Q: How does a small protein grip a surface where oily helical side chains lie beside charged strand residues? The site is on replication factor A protein 3 from Prymnesiales, and the binder has 77 residues.

Target: MSLPTARITAQHLQTGQFNGRLVRAVGKLVNEDGNIATLQLAGEGPTASIHCPGGTSEFSGMSGKGYYEIVGTLNHDGTIAQMQTVFMGENFDLNMYAEMVTLTHQFPDLF

Starting binder: EPEDIKVNALDGFKVLAYKREDGVTVTIIRDDDDKTSFLSYTFDINSTDTVSLTDGSKVTVTVTKVDDRIFVDVKEQ

Folding the sequences together gives this model.
């Protein structure tokens, strides 16, 4: 059985626990430049650098505004190699998301 | 104290519930591969509420205590 896609918060970037794994996270777009989008993920912690091989045009105009869900591989350097991106709107409750993620880790048999 | 909570939800949802002093915290996640849609909220015991997930879809959550057991029912609107 393959490992499920783990939902993570900014705190999980710092632990190394999910390095090398497929992860899913939601954050607010801070900046985008070239092939890198920078997101402030739900929870407390550093921003995440999202390496986007197809470029960052889908983020255009949304710096400081848009919330995005990223699915991708978490690299050992703390960056995420983008596989999928979903726009979550301009009004997303990151605090509720972080609480939900914390609960999902407490019940790994269900998530 | 450990909760004896039974959850009944329609296909397409994952639901966690645990008792708090002031109610039951229910976390609902739509089982959708395309986009996370969810709600986490504390409901009163012996309540029925219609609430919105983050994608705007609605569910009705019923929390019932019978004897020492709590039942949480999550149904689509």
């Amino acid at each position: 059985m393959s490992l499920p896609t783990a939902r993570i918060t900014a705190q999980h970037l710092q632990t190394g626990q999910f390095n090398g794994r497929l992860v899913r996270a939601v954050g607010k777009l801070v900046n985008e430049d070239g092939n890198i989008a920078t997101l402030q993920l739900a929870g407390e912690g550093p921003t995440a650098s999202i390496h986007c091989p197809g470029g960052t045009s889908e983020f255009s105009g949304m710096s400081g505004k848009g919330y995005y869900e990223i699915v991708g591989t978490l690299n050992h350097d703390g960056t995420i190699a983008q596989m999928q991106t979903v726009f979550m709107g301009e009004n997303f409750d990151l605090n509720m998301y972080a609480e939900m993620v914390t609960l999902t880790h407490q019940f790994p048999d269900l998530f | 104290e450990p909760e004896d909570i039974k959850v009944n939800a329609l296909d397409g949802f994952k639901v966690l519930a645990y008792k708090r002093e002031d109610g039951v915290t229910v976390t609902i996640i739509r089982d959708d591969d395309d986009k996370t849609s969810f709600l986490s909220y504390t409901f009163d015991i012996n309540s029925t509420d219609t609430v919105s997930l983050t994608d705007g879809s609605k569910v009705t959550v019923t929390v019932t205590k019978v004897d020492d057991r709590i039942f949480v029912d999550v149904k689509e609107q």

A: It must cover the oily groups while finding partners for any polar ones it buries. All structures and outcomes here are computed, not measured. Each mutant alters the incumbent, the best binder so far.

Q: Binder loop residue Thr36 hydrogen-bonds to target Arg7 and Glu69, while Phe38, on strand 4, lies against target Phe92, Met96, Tyr97 and Met100. Is complex formation favoured or disfavoured by Thr36Gln + Phe38Arg?

A: Strongly disfavoured, the prediction says. No reliable binding arrangement emerges. Putting arginine's charge among oily side chains is probably costly, though glutamine may contribute.

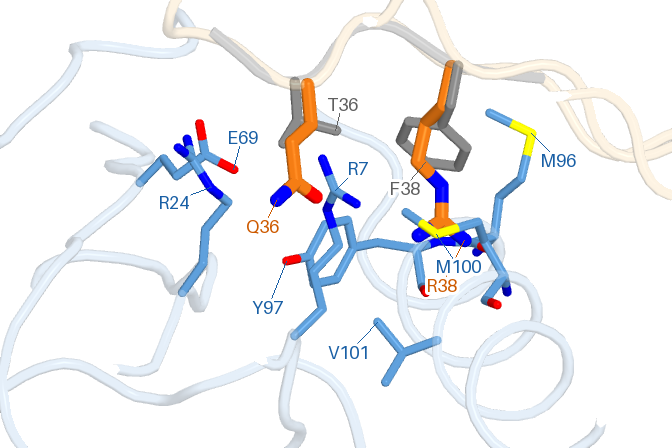
Phe38Arg + Thr36Gln overlaid on the earlier pose near target Arg7, Glu69, Tyr97 and Met100, with old side chains gray, new ones orange and target residues blue. The close-ups each come from a single predicted structure, whose polar contacts are dashed; the text follows the consensus of the predictions, so the two can differ.

Q: Leu16, on strand 2, touches target Leu103, Phe107 and Phe111. Does Leu16Val + Phe38Gly compromise recognition?

A: Yes, predicted recognition suffers badly, and the binder cannot be placed with confidence. Glycine removes the whole aromatic ring and tends to weaken strands, which could outweigh the smaller change to valine.

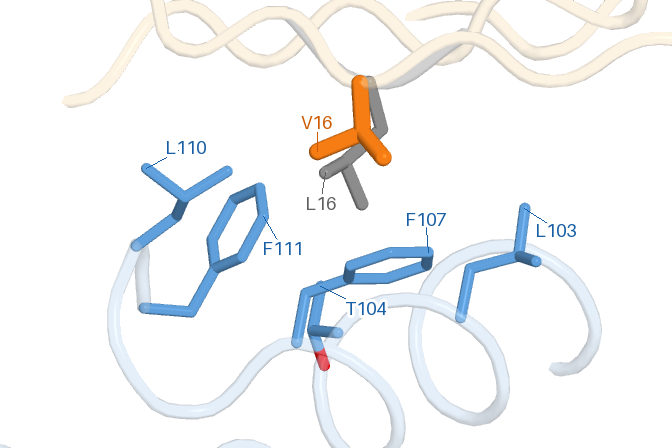
Leu16Val overlaid on the earlier pose beside target Leu103, Phe107 and Phe111.

Q: Ser40, on strand 4, touches target Met96. Comment on whether Leu16Ala + Ser40Leu favours or disfavours binding.

A: It favours predicted binding and becomes the incumbent. Ala16 retains target Phe107 and Phe111, while Leu40 reaches Met96, Glu99 and Met100. Binder Leu39 and Thr54 lose their contacts. Leucine plausibly covers the helix better, and alanine may let the sheet settle closer.

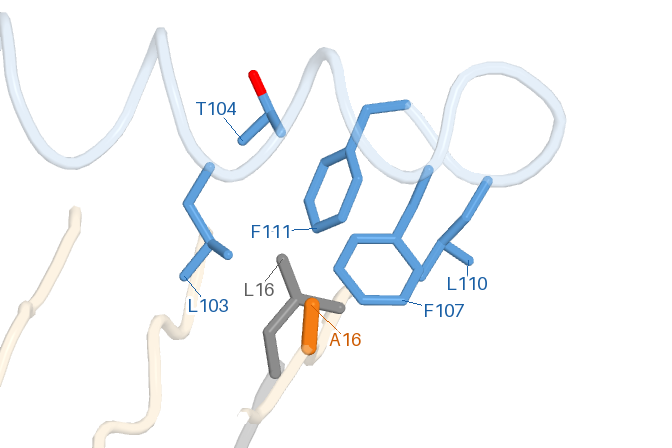
Leu16Ala beside target Leu103, Phe107 and Phe111.

Q: Ile29, on strand 3, rests against target Met100 and Phe111. How does Ile29Leu + Phe38Trp affect complex formation?

A: Formation is predicted to be heavily disfavoured, with no trustworthy pose. Both replacements are hydrophobic, so shape may matter: tryptophan is bulkier, and leucine branches farther from the backbone.

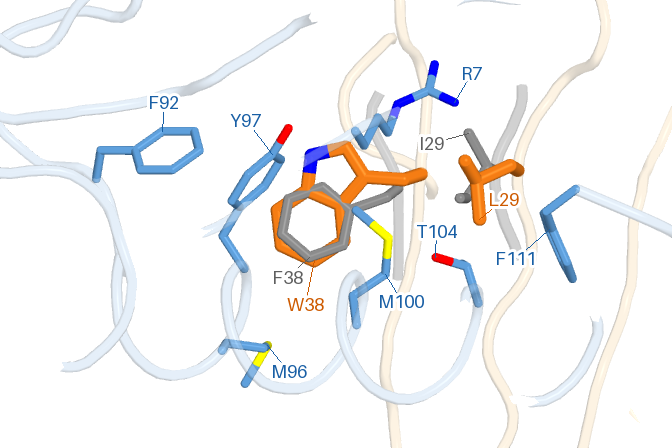
Phe38Trp + Ile29Leu among target Phe92, Tyr97, Met100 and Phe111.

Q: Tyr18 and Thr27, on neighbouring strands, both touch target Leu103. Does Tyr18Lys + Thr27Val compromise recognition?

A: No, modelled recognition improves, and both mutations are kept. Lys18 stays against target Leu103 and hydrogen-bonds to Gln106. Val27 meets Met100, Leu103 and Phe111, and binder Ile29 gains target Arg7. Exchanging threonine's hydroxyl for a methyl should suit these oily surroundings, although the credit cannot be divided.

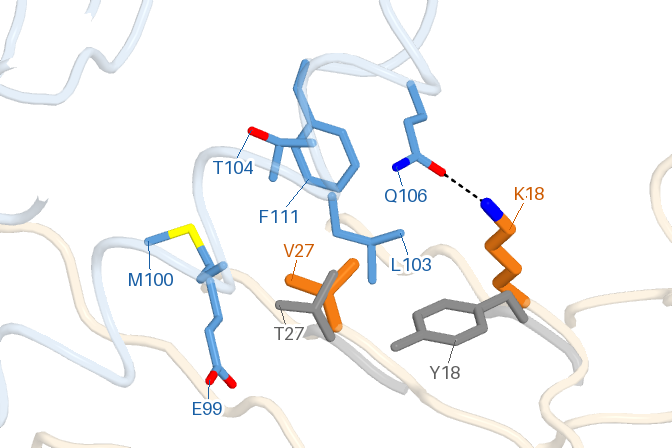
Thr27Val + Tyr18Lys near target Met100, Leu103, Gln106 and Phe111.

Q: Ala17 only grazes target Phe107, and loop residue Asp34 brushes target Arg24, Glu69 and Val86. Comment on Ala17Pro + Asp34Pro.

A: It disfavours binding in the prediction. Pro17 meets target Phe107 and the Pro34 backbone bonds to Arg24, but the Lys18 bond to target Gln106, the Val27 contact with Phe111 and the Asp33 backbone bond to Arg24 disappear. Proline's rigidity may distort the strand or loop.

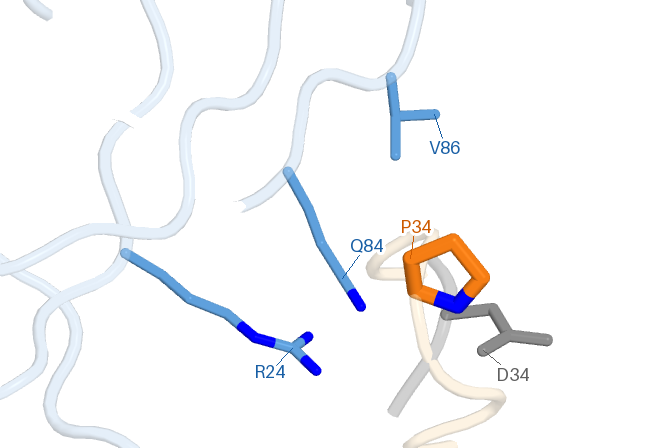
Asp34Pro beside target Arg24, Gln84 and Val86.

Q: Ala16 sits against target Phe107 and Phe111, and Phe38 against the cluster around target Tyr97. Is formation favoured by Ala16Arg + Phe38Leu?

A: It is sharply disfavoured in the model, which finds no dependable placement. Arginine brings bulk and charge to an aromatic patch, while leucine lacks phenylalanine's flat face. Either could be responsible.

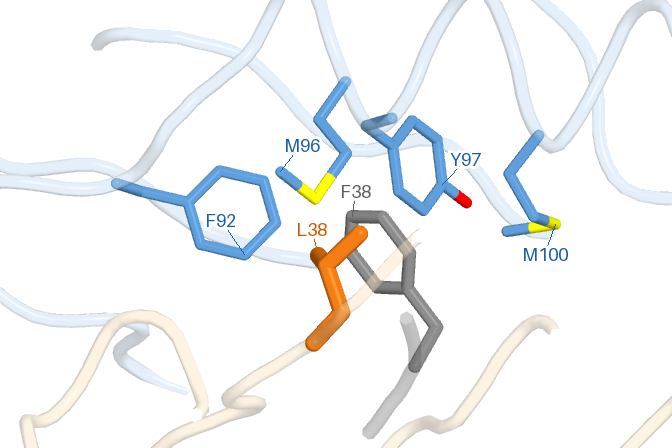
Phe38Leu among target Phe92, Met96, Tyr97 and Met100.

Q: Ile29 touches target Arg7, Met100 and Phe111, while Asp34 skims target Arg24. Does Ile29His + Asp34Lys compromise recognition?

A: Yes, severely, by prediction, and the pose is left uncertain. Histidine puts polar nitrogens in a largely oily spot, and lysine may be repelled by target Arg24.

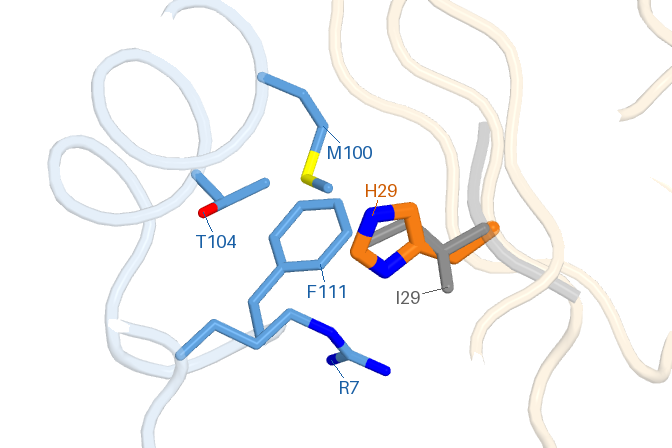
Ile29His near target Arg7, Met100 and Phe111.

Q: The backbone of Asp33 bonds to target Arg24, and Ala16 meets the phenylalanine pair. Does Ala16Leu + Asp33Lys favour binding?

A: It greatly disfavours predicted binding. Leu16 regains target Leu103, but Lys33 finds no lasting partner, Lys18 loses target Leu103 and Gln106, and Val27 loses Phe111. Leucine may prop the sheet away, and the charge reversal near an arginine may add a penalty.

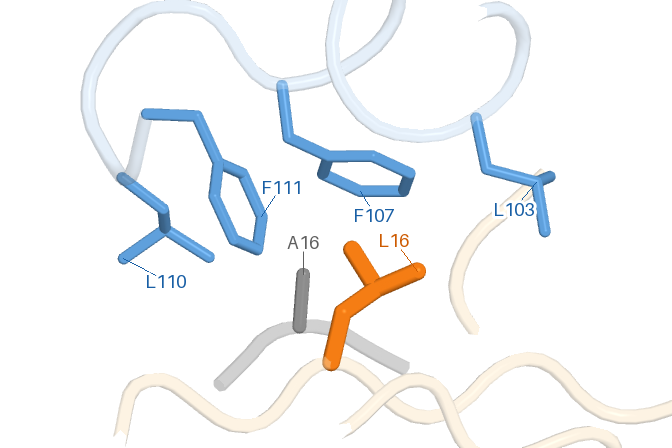
Ala16Leu beside target Leu103, Phe107 and Phe111.

Q: Loop residue Lys35 lies across target Val86 and Met88, near where Phe38 meets target Phe92. What does Lys35Asn + Phe38Ser do to formation?

A: The model disfavours it strongly and settles on no convincing complex. Both replacements are short and polar, so they probably leave hydrophobic surface uncovered.

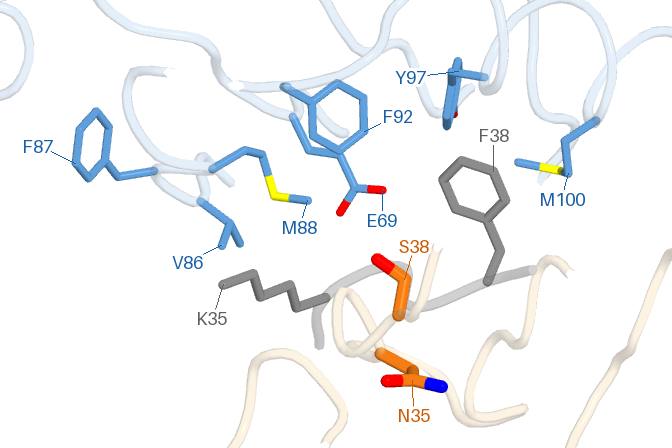
Lys35Asn + Phe38Ser near target Val86, Met88, Phe92 and Tyr97.

Q: Asp33 bonds to target Arg24, and Thr36 to target Arg7 and Glu69. Does Asp33Met + Thr36Gln compromise recognition?

A: Yes, the predicted loss is large. Met33 makes no persistent contact. Gln36 still hydrogen-bonds to both target partners, but gives up threonine's backbone bond to Glu69 and its packing against Arg7. The longer side chain may hold the loop too far out.

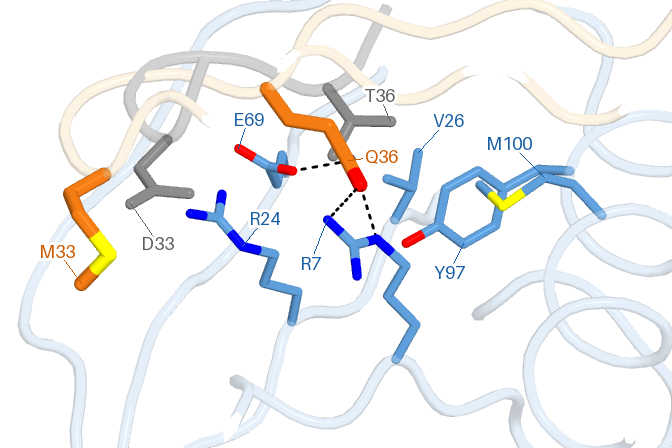
Thr36Gln + Asp33Met near target Arg7, Arg24 and Glu69.

Q: Ala16 and Ile29 both touch target Phe111. Comment on the effect of Ala16Pro + Ile29Val on binding.

A: It is expected to disfavour binding greatly. Pro16 adds target Leu103 and Leu110, and binder Lys14 bonds to the Leu110 backbone. However, Val29 lacks the Arg7 contact, Lys18 loses Leu103 and Val27 loses Phe111. Proline has no backbone NH to donate and may disrupt strand pairing.

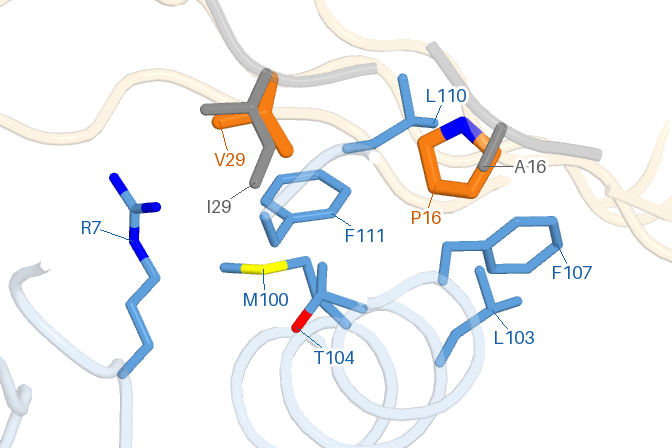
Ala16Pro + Ile29Val near target Met100, Phe107, Leu110 and Phe111.

Q: Ile29 spans target Arg7, Met100 and Phe111, and Asp34 lightly meets target Arg24. Is formation favoured or disfavoured by Ile29Val + Asp34Gly?

A: Favoured, as modelled, making this the incumbent. Val29 keeps target Met100 and Phe111, the Gly34 backbone bonds to Arg24, and Lys14 bonds to the Leu110 backbone. Glycine may let the loop turn more comfortably. Valine is evidently acceptable here, which points to proline as the previous mutant's problem.

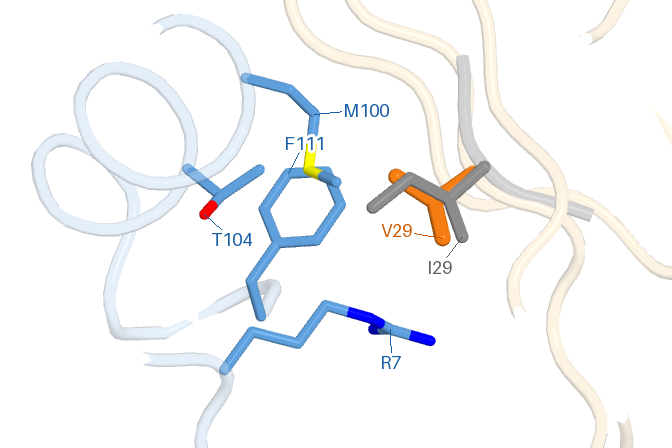
Ile29Val near target Arg7, Met100 and Phe111.

Q: Ala17 has only slight contact with target Phe107, while Lys35 covers target Val86 and Met88. Does Ala17Trp + Lys35Leu compromise recognition?

A: Yes, computed recognition falls steeply. Trp17 meets target Phe107, but Leu35 retains only Val86. Binder Asp31 gains a salt bridge to target Arg7 and Leu40 touches Met100, yet Lys18 loses Gln106, Val27 loses Phe111 and Asp33 loses Arg24. Tryptophan's bulk or leucine's shorter reach may shift the binder.

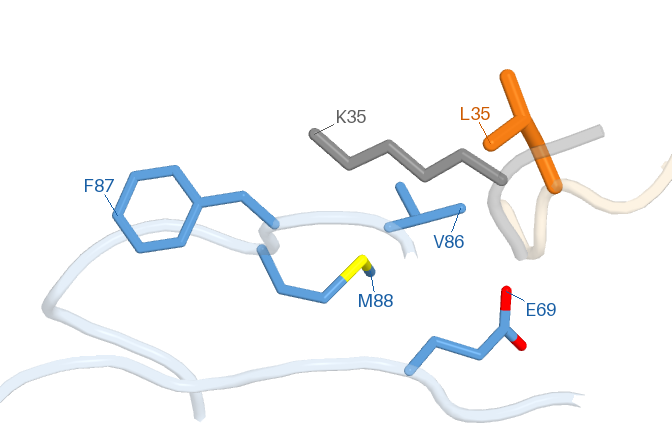
Lys35Leu beside target Val86 and Met88.

Q: Loop residue Leu10 has no consistent target contact, and Thr25, on strand 3, just reaches target Leu103. Does Leu10Pro + Thr25Lys favour or disfavour binding?

A: Neither, in the prediction, so the incumbent stands. Pro10 stays uninvolved. Lys25 lies against target Leu103 and forms a salt bridge with Glu99, while binder Asp31 pairs with target Arg7 and Arg24. These gains may be offset as Lys14 loses its bond to Leu110, Asp33 its bond to Arg24 and Val27 its contact with Met100.

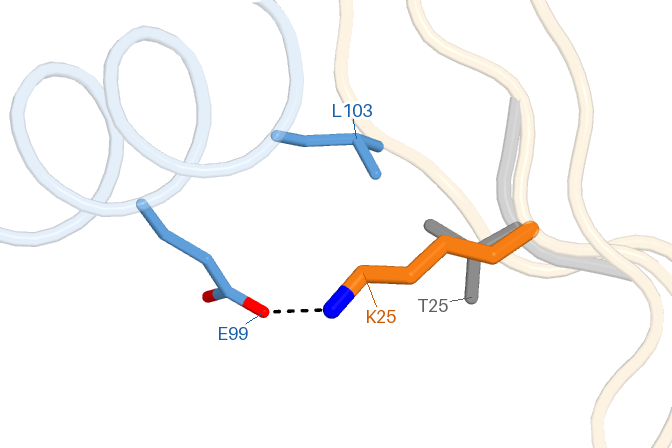
Thr25Lys beside target Glu99 and Leu103.

Q: Neither Asp31, in a loop, nor Val63, on strand 6, regularly touches the target. Is formation favoured by Asp31Glu + Val63Ile?

A: Predicted formation is essentially unaffected, and neither is kept. Ile63 stays clear of the target. The longer Glu31 forms a salt bridge with target Arg24, but the Asp33 bond to Arg24 and the Lys14 bond to Leu110 lapse, suggesting an even trade.

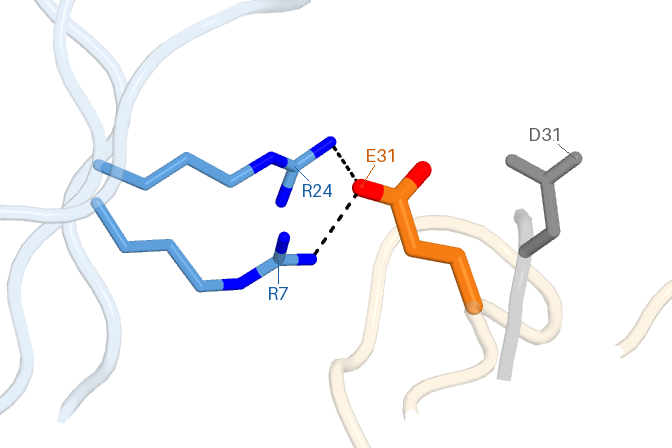
Asp31Glu near target Arg7 and Arg24, with the old binder overlaid on the new pose.

Q: Lys14, on strand 2, bonds to the backbone of target Leu110 and rests against Leu110 and Phe111. Lys35 covers target Val86 and Met88. Does Lys14Arg + Lys35Tyr compromise recognition?

A: Yes, the model shows a large decline. Arg14 keeps those contacts and adds target Ser2 and Pro4. Tyr35 leaves Val86 and Met88 for Pro4 and a backbone bond to Arg7. Binder Thr36 swaps its Arg7 bond for Arg24, Asp33 loses Arg24, and Met100 touches binder Leu40 instead of Val29. The loop seems pulled from its seat.

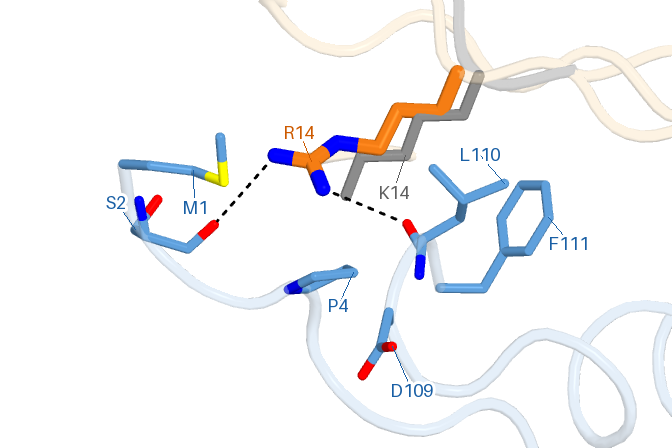
Lys14Arg near target Ser2, Pro4, Leu110 and Phe111.

Q: Pro2 has no stable target contact, and Leu40 lies along target Met96 and Glu99. Comment on Pro2Ile + Leu40Ser.

A: It disfavours modelled binding. Ile2 remains uninvolved, and Ser40 touches only target Met100. Binder Thr25 gains target Leu103, but Lys18 loses it and Val27 loses Phe111. Reduced coverage of the helix is the likelier cause, consistent with the earlier gain when leucine arrived.

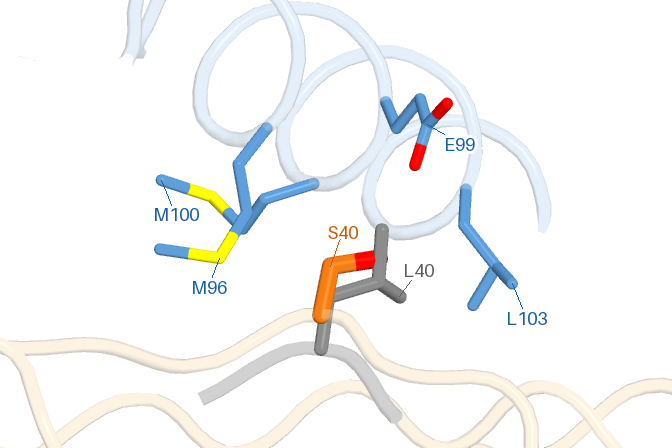
Leu40Ser near target Met96, Glu99 and Met100.

Q: Which design comes out best?

A: The one carrying Leu16Ala + Tyr18Lys + Thr27Val + Ile29Val + Asp34Gly + Ser40Leu. It is predicted to bind far better than the start, with a confidently modelled interface.

Final binder: EPEDIKVNALDGFKVAAKKREDGVTVVIVRDDDGKTSFLLYTFDINSTDTVSLTDGSKVTVTVTKVDDRIFVDVKEQ

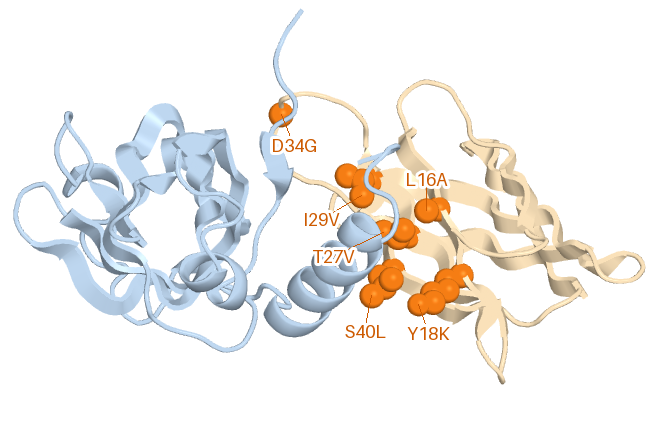
The final complex, with the target pale blue, the binder pale orange and side chains that differ from the start as orange spheres.

Q: What does this target want from a binder?

A: With the caution that mutations came in pairs, the predictions favour a closely fitted hydrophobic sheet. Phe38 fills the space by target Phe92, Met96, Tyr97 and Met100, and every mutant replacing it lost a reliable pose. Leu40 extends that coverage. Compact Ala16, Val27 and Val29 suit the patch formed by target Met100, Leu103, Phe107 and Phe111.

At the edges, they favour long lysines: Lys14 for the target Leu110 backbone, Lys18 for Leu103 and Gln106, and Lys35 across Val86 and Met88. In the loop, Asp33 and flexible Gly34 offer backbone bonds to target Arg24, while short, polar Thr36 engages Arg7 and Glu69.

They argue against proline in strand 2, bulk at binder positions 16 and 17, polar groups in the oily centre and added positive charge near target Arg24. Extra salt bridges bring no predicted gain when existing contacts give way.